Side-chain changes in a minibinder against LpqN

The binding site on the lipoprotein LpqN from Mycolicibacterium brumae poses a problem of mixed chemistry. Its strands intersperse hydrophobic side chains with small polar ones, while the neighboring helices and loops add aromatic rings and charges of both signs. A binder has to cover the nonpolar surface without stranding polar groups away from water. All structures and binding effects described here are computed estimates, untested by experiment.

Target sequence: MTVTQRNRFRNASVLLVGALLIGGCSTNSADPVVDAAPASTCVAPADGDKAWFAVPPIGDDAPRVWLPEVKGWTQRDAPSPDYQILLENKDMAADGTHPMLTITVTELADKPDPSDALKDFVTGMQAKYAEAGGTAPDGVEAQPADVCGLPARRVTYALPLRDEGTLDVLAMSTAMTVGDEVYIVSMGMHSPVGKDEKYRADARRFQNEWRVVVPGEAQN

Starting sequence of the 64-residue minibinder: MYFVHLLVRPEDDGSYELYIFFANSLEDVKKFAKKIIPNFDDDDLDDDDDYFFGDSDFYIVIFD

Here is the predicted structure of the unmutated complex.
């Protein structure tokens, strides 16, 4: 019997049963939380795949994010390390502005349960937006969602502009535990042409095709 | 934890730029604002305001 043939099949089987890899549990018995660590169903794009914008990670153990390349959307330098990528579409300009998309990844210092962080994201926004004299609570729509099988929340609302107009805002957030840390990953989009079908089609592509990959046992 | 909208218009006839982010503290919000609003004064963000309108160049909305 050759070990080479068995190792290939065994390696493939071991990859499919990644939670059984011995080093993770026995070596770091204090670190892994097997039952509480959700697994992303998305696959990281191949290195150098030009169909994707790769979002720089905030750290080796942080969630990784990719955005699909969409015609008309180009990357701009982010103004802060807290923004991991900024895209814009200057072809859809109206009223002195244009659509933009941001990705942020934040390590939450208080380490809340991820589901509570997502709930607070929604309920805090609805309460404060109503108090600020904007649209009543029914002007902030919130829906459960998922990204890569990870629990997420999506909110949409209109943000009043000083010059009597609105920006249509979409924010989609997912939260997860990675090791001992809690992260929230947010995609924010805003547009002066939020009712334009071309913009809506682009926004649906980003919402449906962006990838969030959590470091850990469930990676390919 | 703060969910933040920072709306800026660097010039009167320029584009609005909306930045959406989470921050762990109000100090982190101010740190971010200083990077994109060069003349941002720490006193421009009141500790009691969850919603701040600036002049024609920026305003900040904070959700906690």
């Amino acid at each position: 019997m050759t070990v080479t043939q068995r190792n290939r099949f065994r390696n493939a089987s071991v990859l499919l049963v990644g939670a059984l890899l011995i080093g993770g549990c026995s070596t770091n018995s204090a670190d892994p939380v097997v039952d509480a660590a959700p697994a992303s169903t998305c696959v990281a794009p191949a290195d150098g795949d030009k169909a994707w914008f790769a979002v720089p990670p905030i750290g080796d153990d942080a969630p990784r994010v990719w955005l699909p390349e969409v015609k008309g959307w180009t990357q701009r330098d982010a103004p802060s390390p807290d923004y991991q990528i900024l895209l814009e579409n200057k072809d859809m300009a109206a009223d002195g502005t244009h659509p933009m998309l941001t990705i942020t990844v934040t390590e939450l210092a208080d380490k809340p349960d991820p589901s509570d962080a997502l709930k607070d994201f929604v309920t805090g926004m609805q309460a404060k937006y109503a108090e600020a004299g904007g649209t009543a609570p029914d002007g902030v729509e919130a829906q459960p969602a998922d990204v890569c099988g990870l629990p997420a929340r999506r909110v949409t609302y209109a943000l009043p502009l000083r010059d009597e107009g609105t920006l249509d805002v979409l924010a989609m957030s997912t939260a997860m535990t990675v090791g001992d840390e809690v992260y929230i990953v947010s995609m924010g989009m805003h547009s002066p042409v939020g009712k334009d079908e071309k913009y809506r089609a682009d926004a649906r592509r980003f919402q449906n095709e962006w990838r969030v990959v959590v470091p850990g046992e469930a990676q390919n | 934890m703060y969910f933040v909208h920072l709306l800026v218009r660097p010039e009167d006839d320029g584009s609005y730029e909306l930045y959406i982010f989470f921050a762990n503290s109000l100090e982190d919000v101010k740190k971010f604002a200083k990077k994109i609003i060069p003349n941002f004064d720490d006193d421009d963000l009141d500790d009691d305001d969850d919603y701040f309108f600036g002049d024609s160049d920026f305003y900040i909305v904070i959700f906690d």

The binder's second strand runs across the site, with its first and third strands, a helix and several loops adding contacts. Each round makes a mutation in the template, the best design up to that point, and compares the result with it.

For D64->S, in round 1, the model expects binding to hold. The binder's C-terminal aspartate forms a salt bridge with target K128, whereas serine finds no steady partner. An ion pair at a mobile chain end probably contributes little, since water competes for both charges. The template is unchanged.

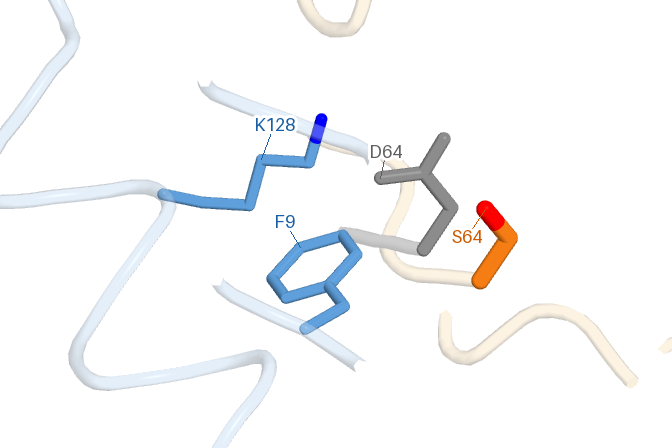
D64->S near target K128 and F9, with the old side chain in gray, the new one in orange and target residues in blue. Only one of the repeated predictions is pictured each time, with dashes for its possible hydrogen bonds; a bond that most other predictions lack is treated as absent in the text.

Round 2 turns to F21->V, which is predicted to hurt binding. The phenylalanine, on the binder's second strand, rests against target Y83. With valine the model cannot place the binder reliably, so there are no new contacts to interpret. A short side chain that branches close to the backbone may fit poorly here, and the mutation is dropped.

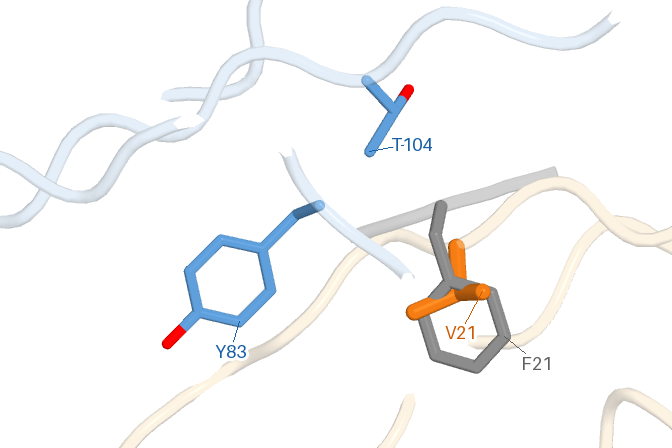
F21->V with target Y83 and T104.

When introduced in round 3, Y19->D severely impairs predicted binding. This second-strand tyrosine lies against target P79 and Y83 and hydrogen bonds to target R76. The variant yields no dependable model of the complex. Aspartate could in principle pair with the arginine, but it probably cannot replace the ring and places a charge against largely nonpolar surface. Y19 stays.

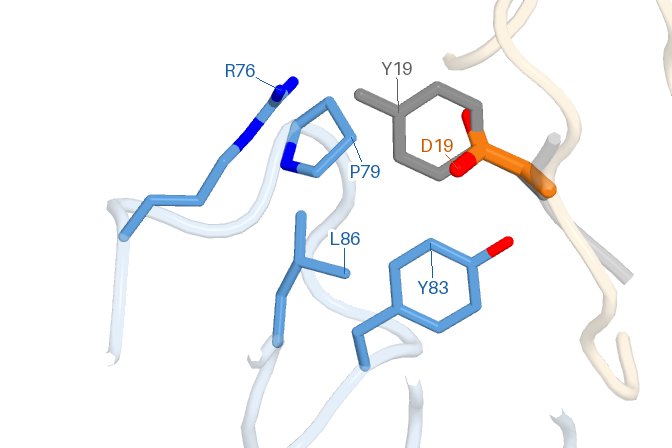
Y19->D with target R76, P79, Y83 and L86.

For Y16->F, in round 4, the result is that predicted binding holds steady. Either residue in this binder loop makes a backbone hydrogen bond to target T97 and touches target L161. Neither interaction needs the tyrosine hydroxyl, which likely explains the indifference. The template keeps Y16.

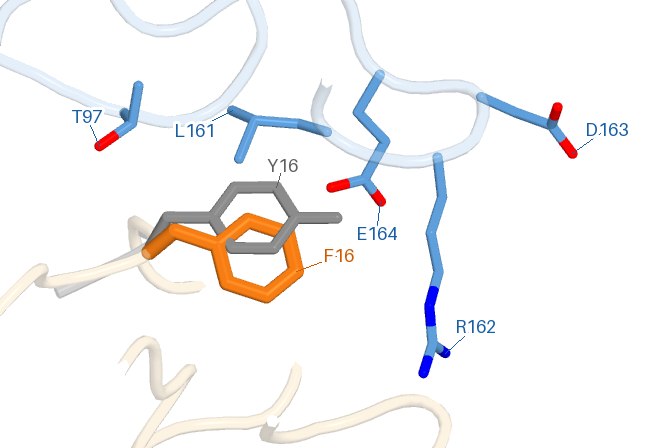
Y16->F with target T97, L161 and the R162 to E164 segment.

Computed against the template, I36->V is neutral for binding in round 5. Both side chains reach target P79 from the binder's helix, and in the variant binder F32 also touches that proline while leaving target D82. The smaller residue apparently preserves enough nonpolar contact, but offers no gain and is not kept.

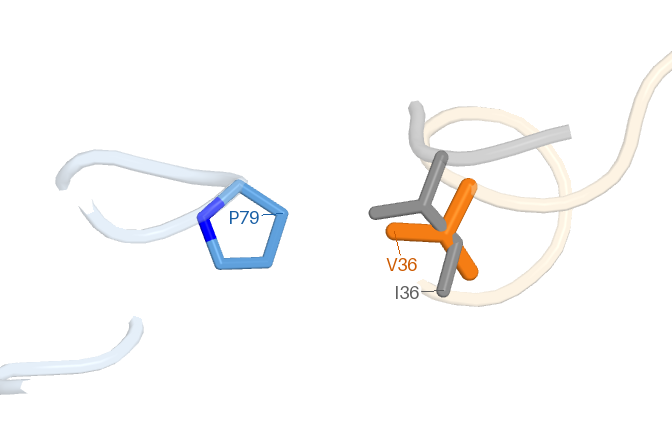
I36->V with target P79.

For F63->M, in round 6, the model expects binding to rise. On the binder's third strand, phenylalanine meets target G124, M125, K128 and Y129, while methionine touches only M125 and K128. Elsewhere, binder H5 gains a hydrogen bond to target Y129, and binder S15 gains one to target H98 while losing its backbone pairing with target G96. The flexible methionine may let the binder settle more comfortably against the target helix despite covering less of it. M63 enters the template.

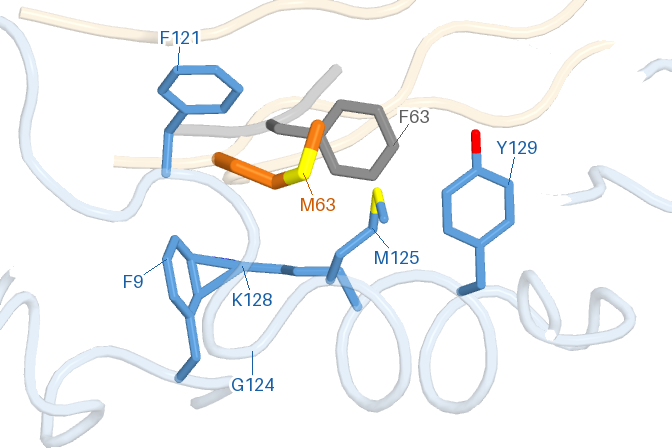
F63->M with target F121, G124, M125, K128 and Y129.

Round 7 concerns P10->K, which makes no appreciable difference to predicted binding. The binder's loop proline has no steady target contact, and lysine brings a positive charge close to target R76. Several polar contacts disappear elsewhere, including the salt bridge from binder D50 to target K128. Any repulsion seems mild, perhaps because lysine can move in solvent. P10 is retained.

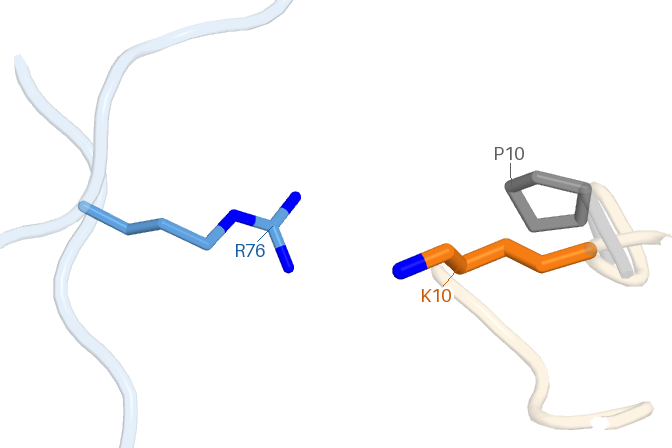
P10->K with target R76.

When introduced in round 8, F22->S impairs predicted binding. The second-strand phenylalanine sits against target F121 and I184. Serine keeps the backbone hydrogen bond to target T106 and touches that residue, but no longer reaches the hydrophobic pair. Binder F3 and H5 pick up contacts with target I184 and F121, respectively, yet these apparently do not substitute for the ring. The mutation is discarded.

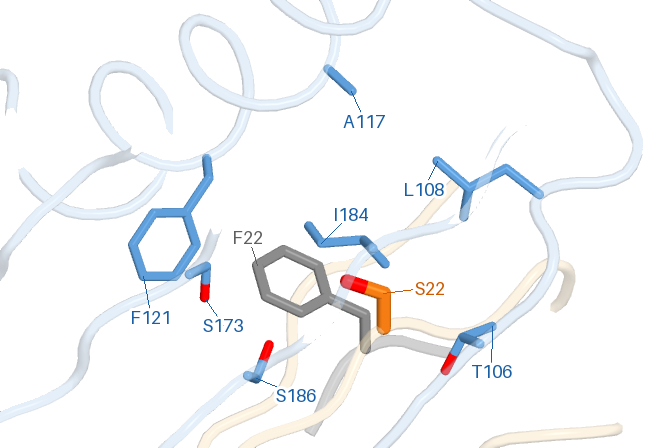
F22->S with target T106, F121, I184 and S186.

In round 9, Y16->F is tried on the template carrying M63, and predicted binding again stays level. The backbone hydrogen bond to target T97 and the contact with target L161 persist, and phenylalanine also touches target E164. The hydroxyl appears dispensable in this background too, and the template is unchanged.

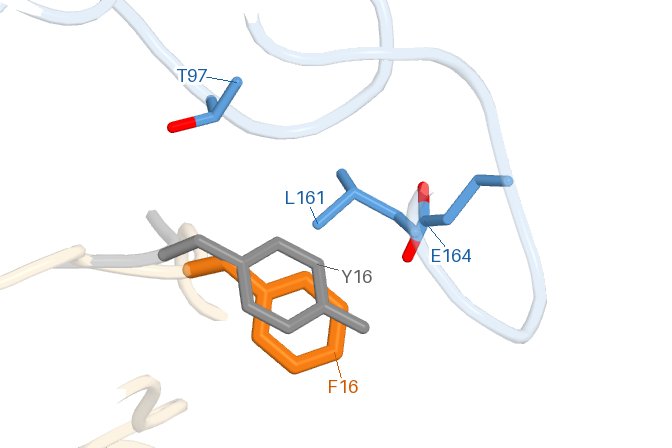
Y16->F with target T97, L161 and E164.

Computed against the template, H5->F is strongly negative for binding in round 10. Histidine, on the binder's first strand, hydrogen bonds to target Y129 and Y157. Phenylalanine touches target M125 and Y157 but can form neither bond. The binder shifts on the target, and its D50 loses hold of target K128. The likely cause is that a larger, wholly nonpolar ring deprives the tyrosines of a polar partner. H5 stays.

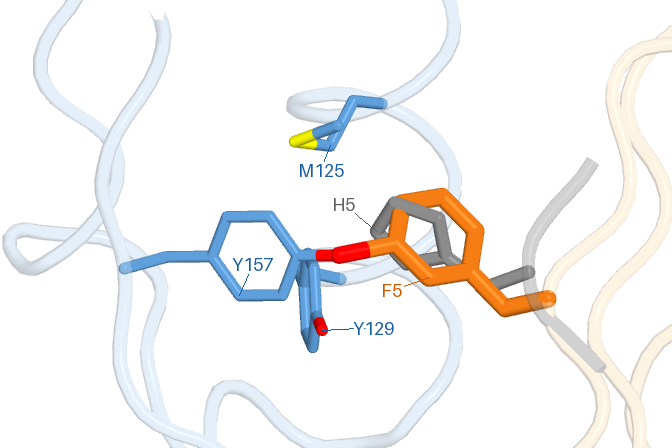
H5->F with target M125, Y129 and Y157.

For S15->G, in round 11, the model expects binding to rise. The binder's loop serine touches target T97 and hydrogen bonds to target H98, whereas glycine only grazes target D95, G96 and T97. Farther away, binder F22 gains contact with target S186 and binder F21 leaves target T104. The local contacts do not explain the improvement, although glycine's backbone freedom may ease the meeting of the two loops. G15 is carried forward.

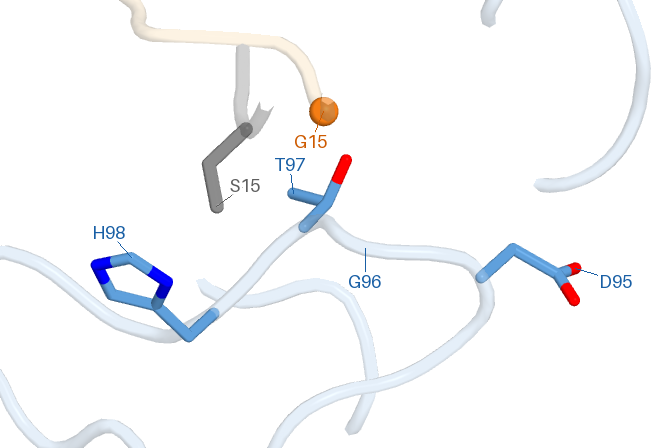
S15->G with target D95, G96, T97 and H98.

Round 12 examines F21->Q, which is predicted to help binding. The binder side chain trades its contact with target Y83 for one with target T104. Binder L7 now reaches target L159 in place of binder L18, Y19 reaches target L86, and G15 forms a backbone hydrogen bond with target G96, while binder I20 and F32 lose contacts with target Y83. An aromatic ring is thus not required at position 21. Glutamine may suit the polar threonine while retaining a reach that valine lacks, although valine was tried on an earlier template. Q21 joins the template.

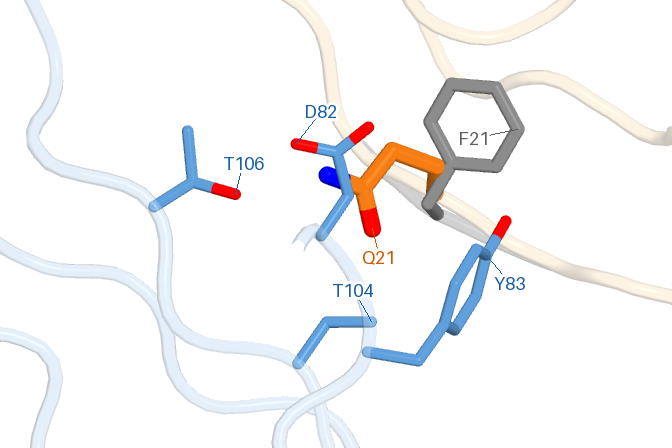
F21->Q with target D82, Y83, T104 and T106.

When introduced in round 13, K35->R has essentially no effect on predicted binding. From the binder's helix, both residues lie against target S80 and D82 and form a salt bridge with the aspartate. Either long, positive side chain seems adequate for this loop, and K35 remains.

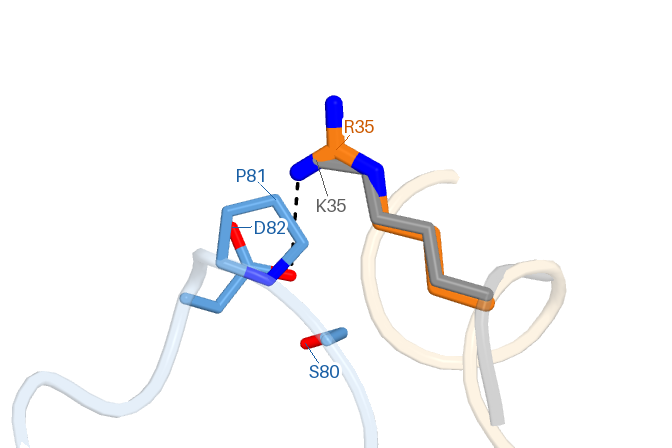
K35->R with target S80, P81 and D82.

In round 14, P10->K is applied to the updated template, and predicted binding holds steady. Where the binder's proline has no stable partner, lysine now hydrogen bonds to the backbone of target G96. Binder G15 loses its own bond to that glycine, so the change may amount to an exchange of partners. It is not adopted.

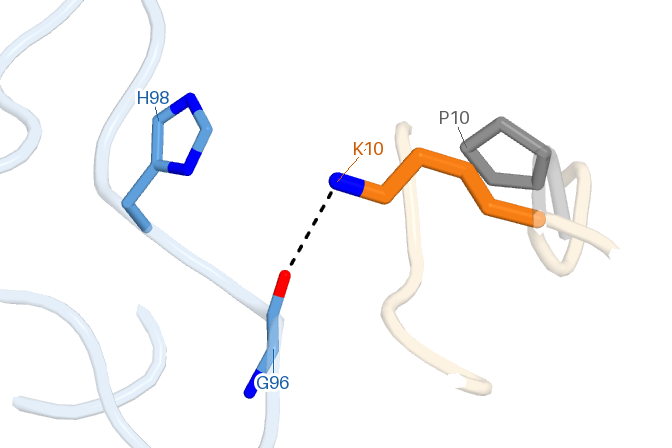
P10->K with target G96 and H98.

Computed against the template, Y19->F is flat for binding in round 15. Removing the hydroxyl costs the binder its hydrogen bond to target R76 and its contact with target T102, but the ring still nestles among target P79, Y83, L86 and M100. Together with the aspartate result, this suggests that the ring supplies most of the value at position 19. The template keeps tyrosine.

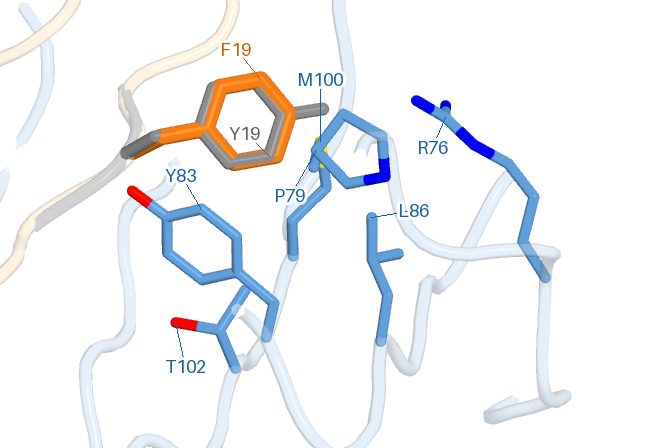
Y19->F with target R76, P79, Y83, L86, M100 and T102.

For L7->F, in round 16, the model expects binding to hold. The first-strand leucine touches target L159, and phenylalanine extends to target L161 as well. The binder shifts, its R9 switches salt bridges from target D163 to E164, and it loses the links from F22 to the target T106 hydrogen-bonding partner and from D50 to target K128. The added hydrophobic contact may be offset by this rearrangement. L7 is retained.

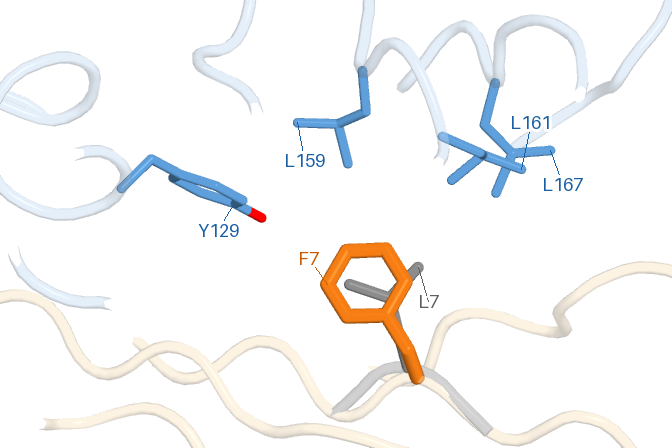
L7->F with target Y129, L159, L161 and L167.

Round 17 takes up F32->K, which leaves predicted binding about the same. Both residues touch target D82 from the binder's helix, but lysine forms no salt bridge with it. Binder I20 and Q21 gain hydrogen bonds to target Y83 and the D82 backbone, respectively, while binder F22 loses its bond to target T106. The interface seems to need no ring at position 32, but the mutation brings no advantage and is set aside.

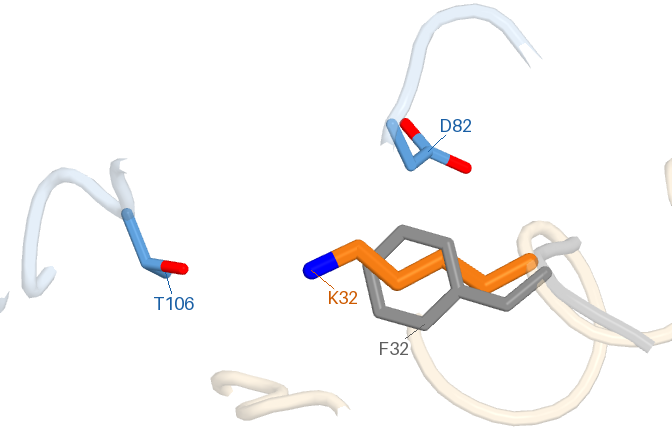
F32->K with target D82 and T106.

When introduced in round 18, F22->A impairs predicted binding. The binder's phenylalanine spans target T106, F121, I184 and S186. Alanine touches only T106, the backbone hydrogen bond to that residue disappears, and the binder shifts. Since both serine and alanine fare worse, the shared cause is probably lost hydrophobic bulk rather than added polarity. F22 stays.

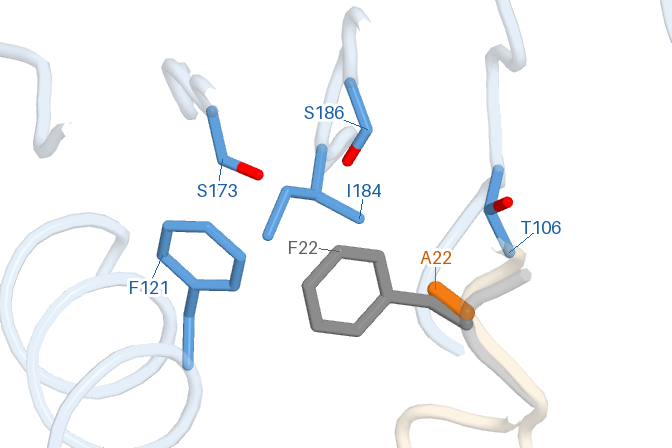
F22->A with target T106, F121, S173, I184 and S186.

The best design overall is the template from round 12, carrying S15->G + F21->Q + F63->M. It is predicted to bind far better than the starting design, and its interface is modeled with confidence.

Final sequence: MYFVHLLVRPEDDGGYELYIQFANSLEDVKKFAKKIIPNFDDDDLDDDDDYFFGDSDFYIVIMD

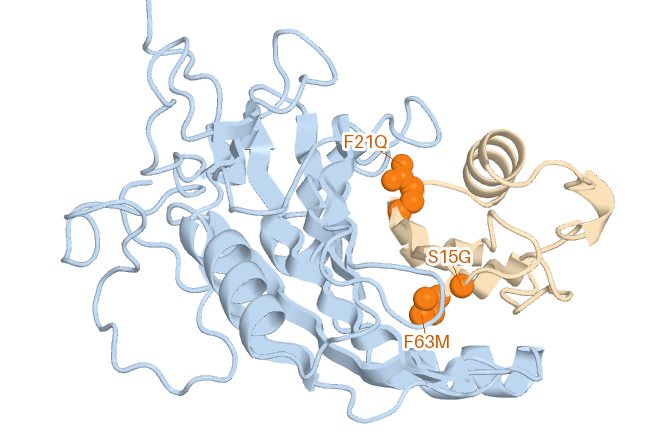
The final complex, with the target in pale blue, the binder in pale orange and the side chains that differ from the start as orange spheres.

For this target, the predictions favor an interface carried by binder positions 5, 19 and 22. Position 5 is best served by a side chain that can hydrogen bond to target Y129 and Y157, as histidine does. Position 19 calls for an aromatic ring, with or without a hydroxyl, against target P79, Y83, L86 and M100. Position 22 calls for a large hydrophobic side chain against target F121 and I184. Around these, the models prefer flexibility: glycine at 15 beside the target loop containing G96, glutamine at 21 against target T104, and methionine at 63 along target M125 and K128.

Binder positions 7, 10, 16, 32, 35, 36 and 64 tolerate the substitutions tried, and an extra contact or salt bridge there is no assurance of a change in predicted binding. The predictions argue against phenylalanine at 5, aspartate at 19, valine at 21 and small side chains at 22.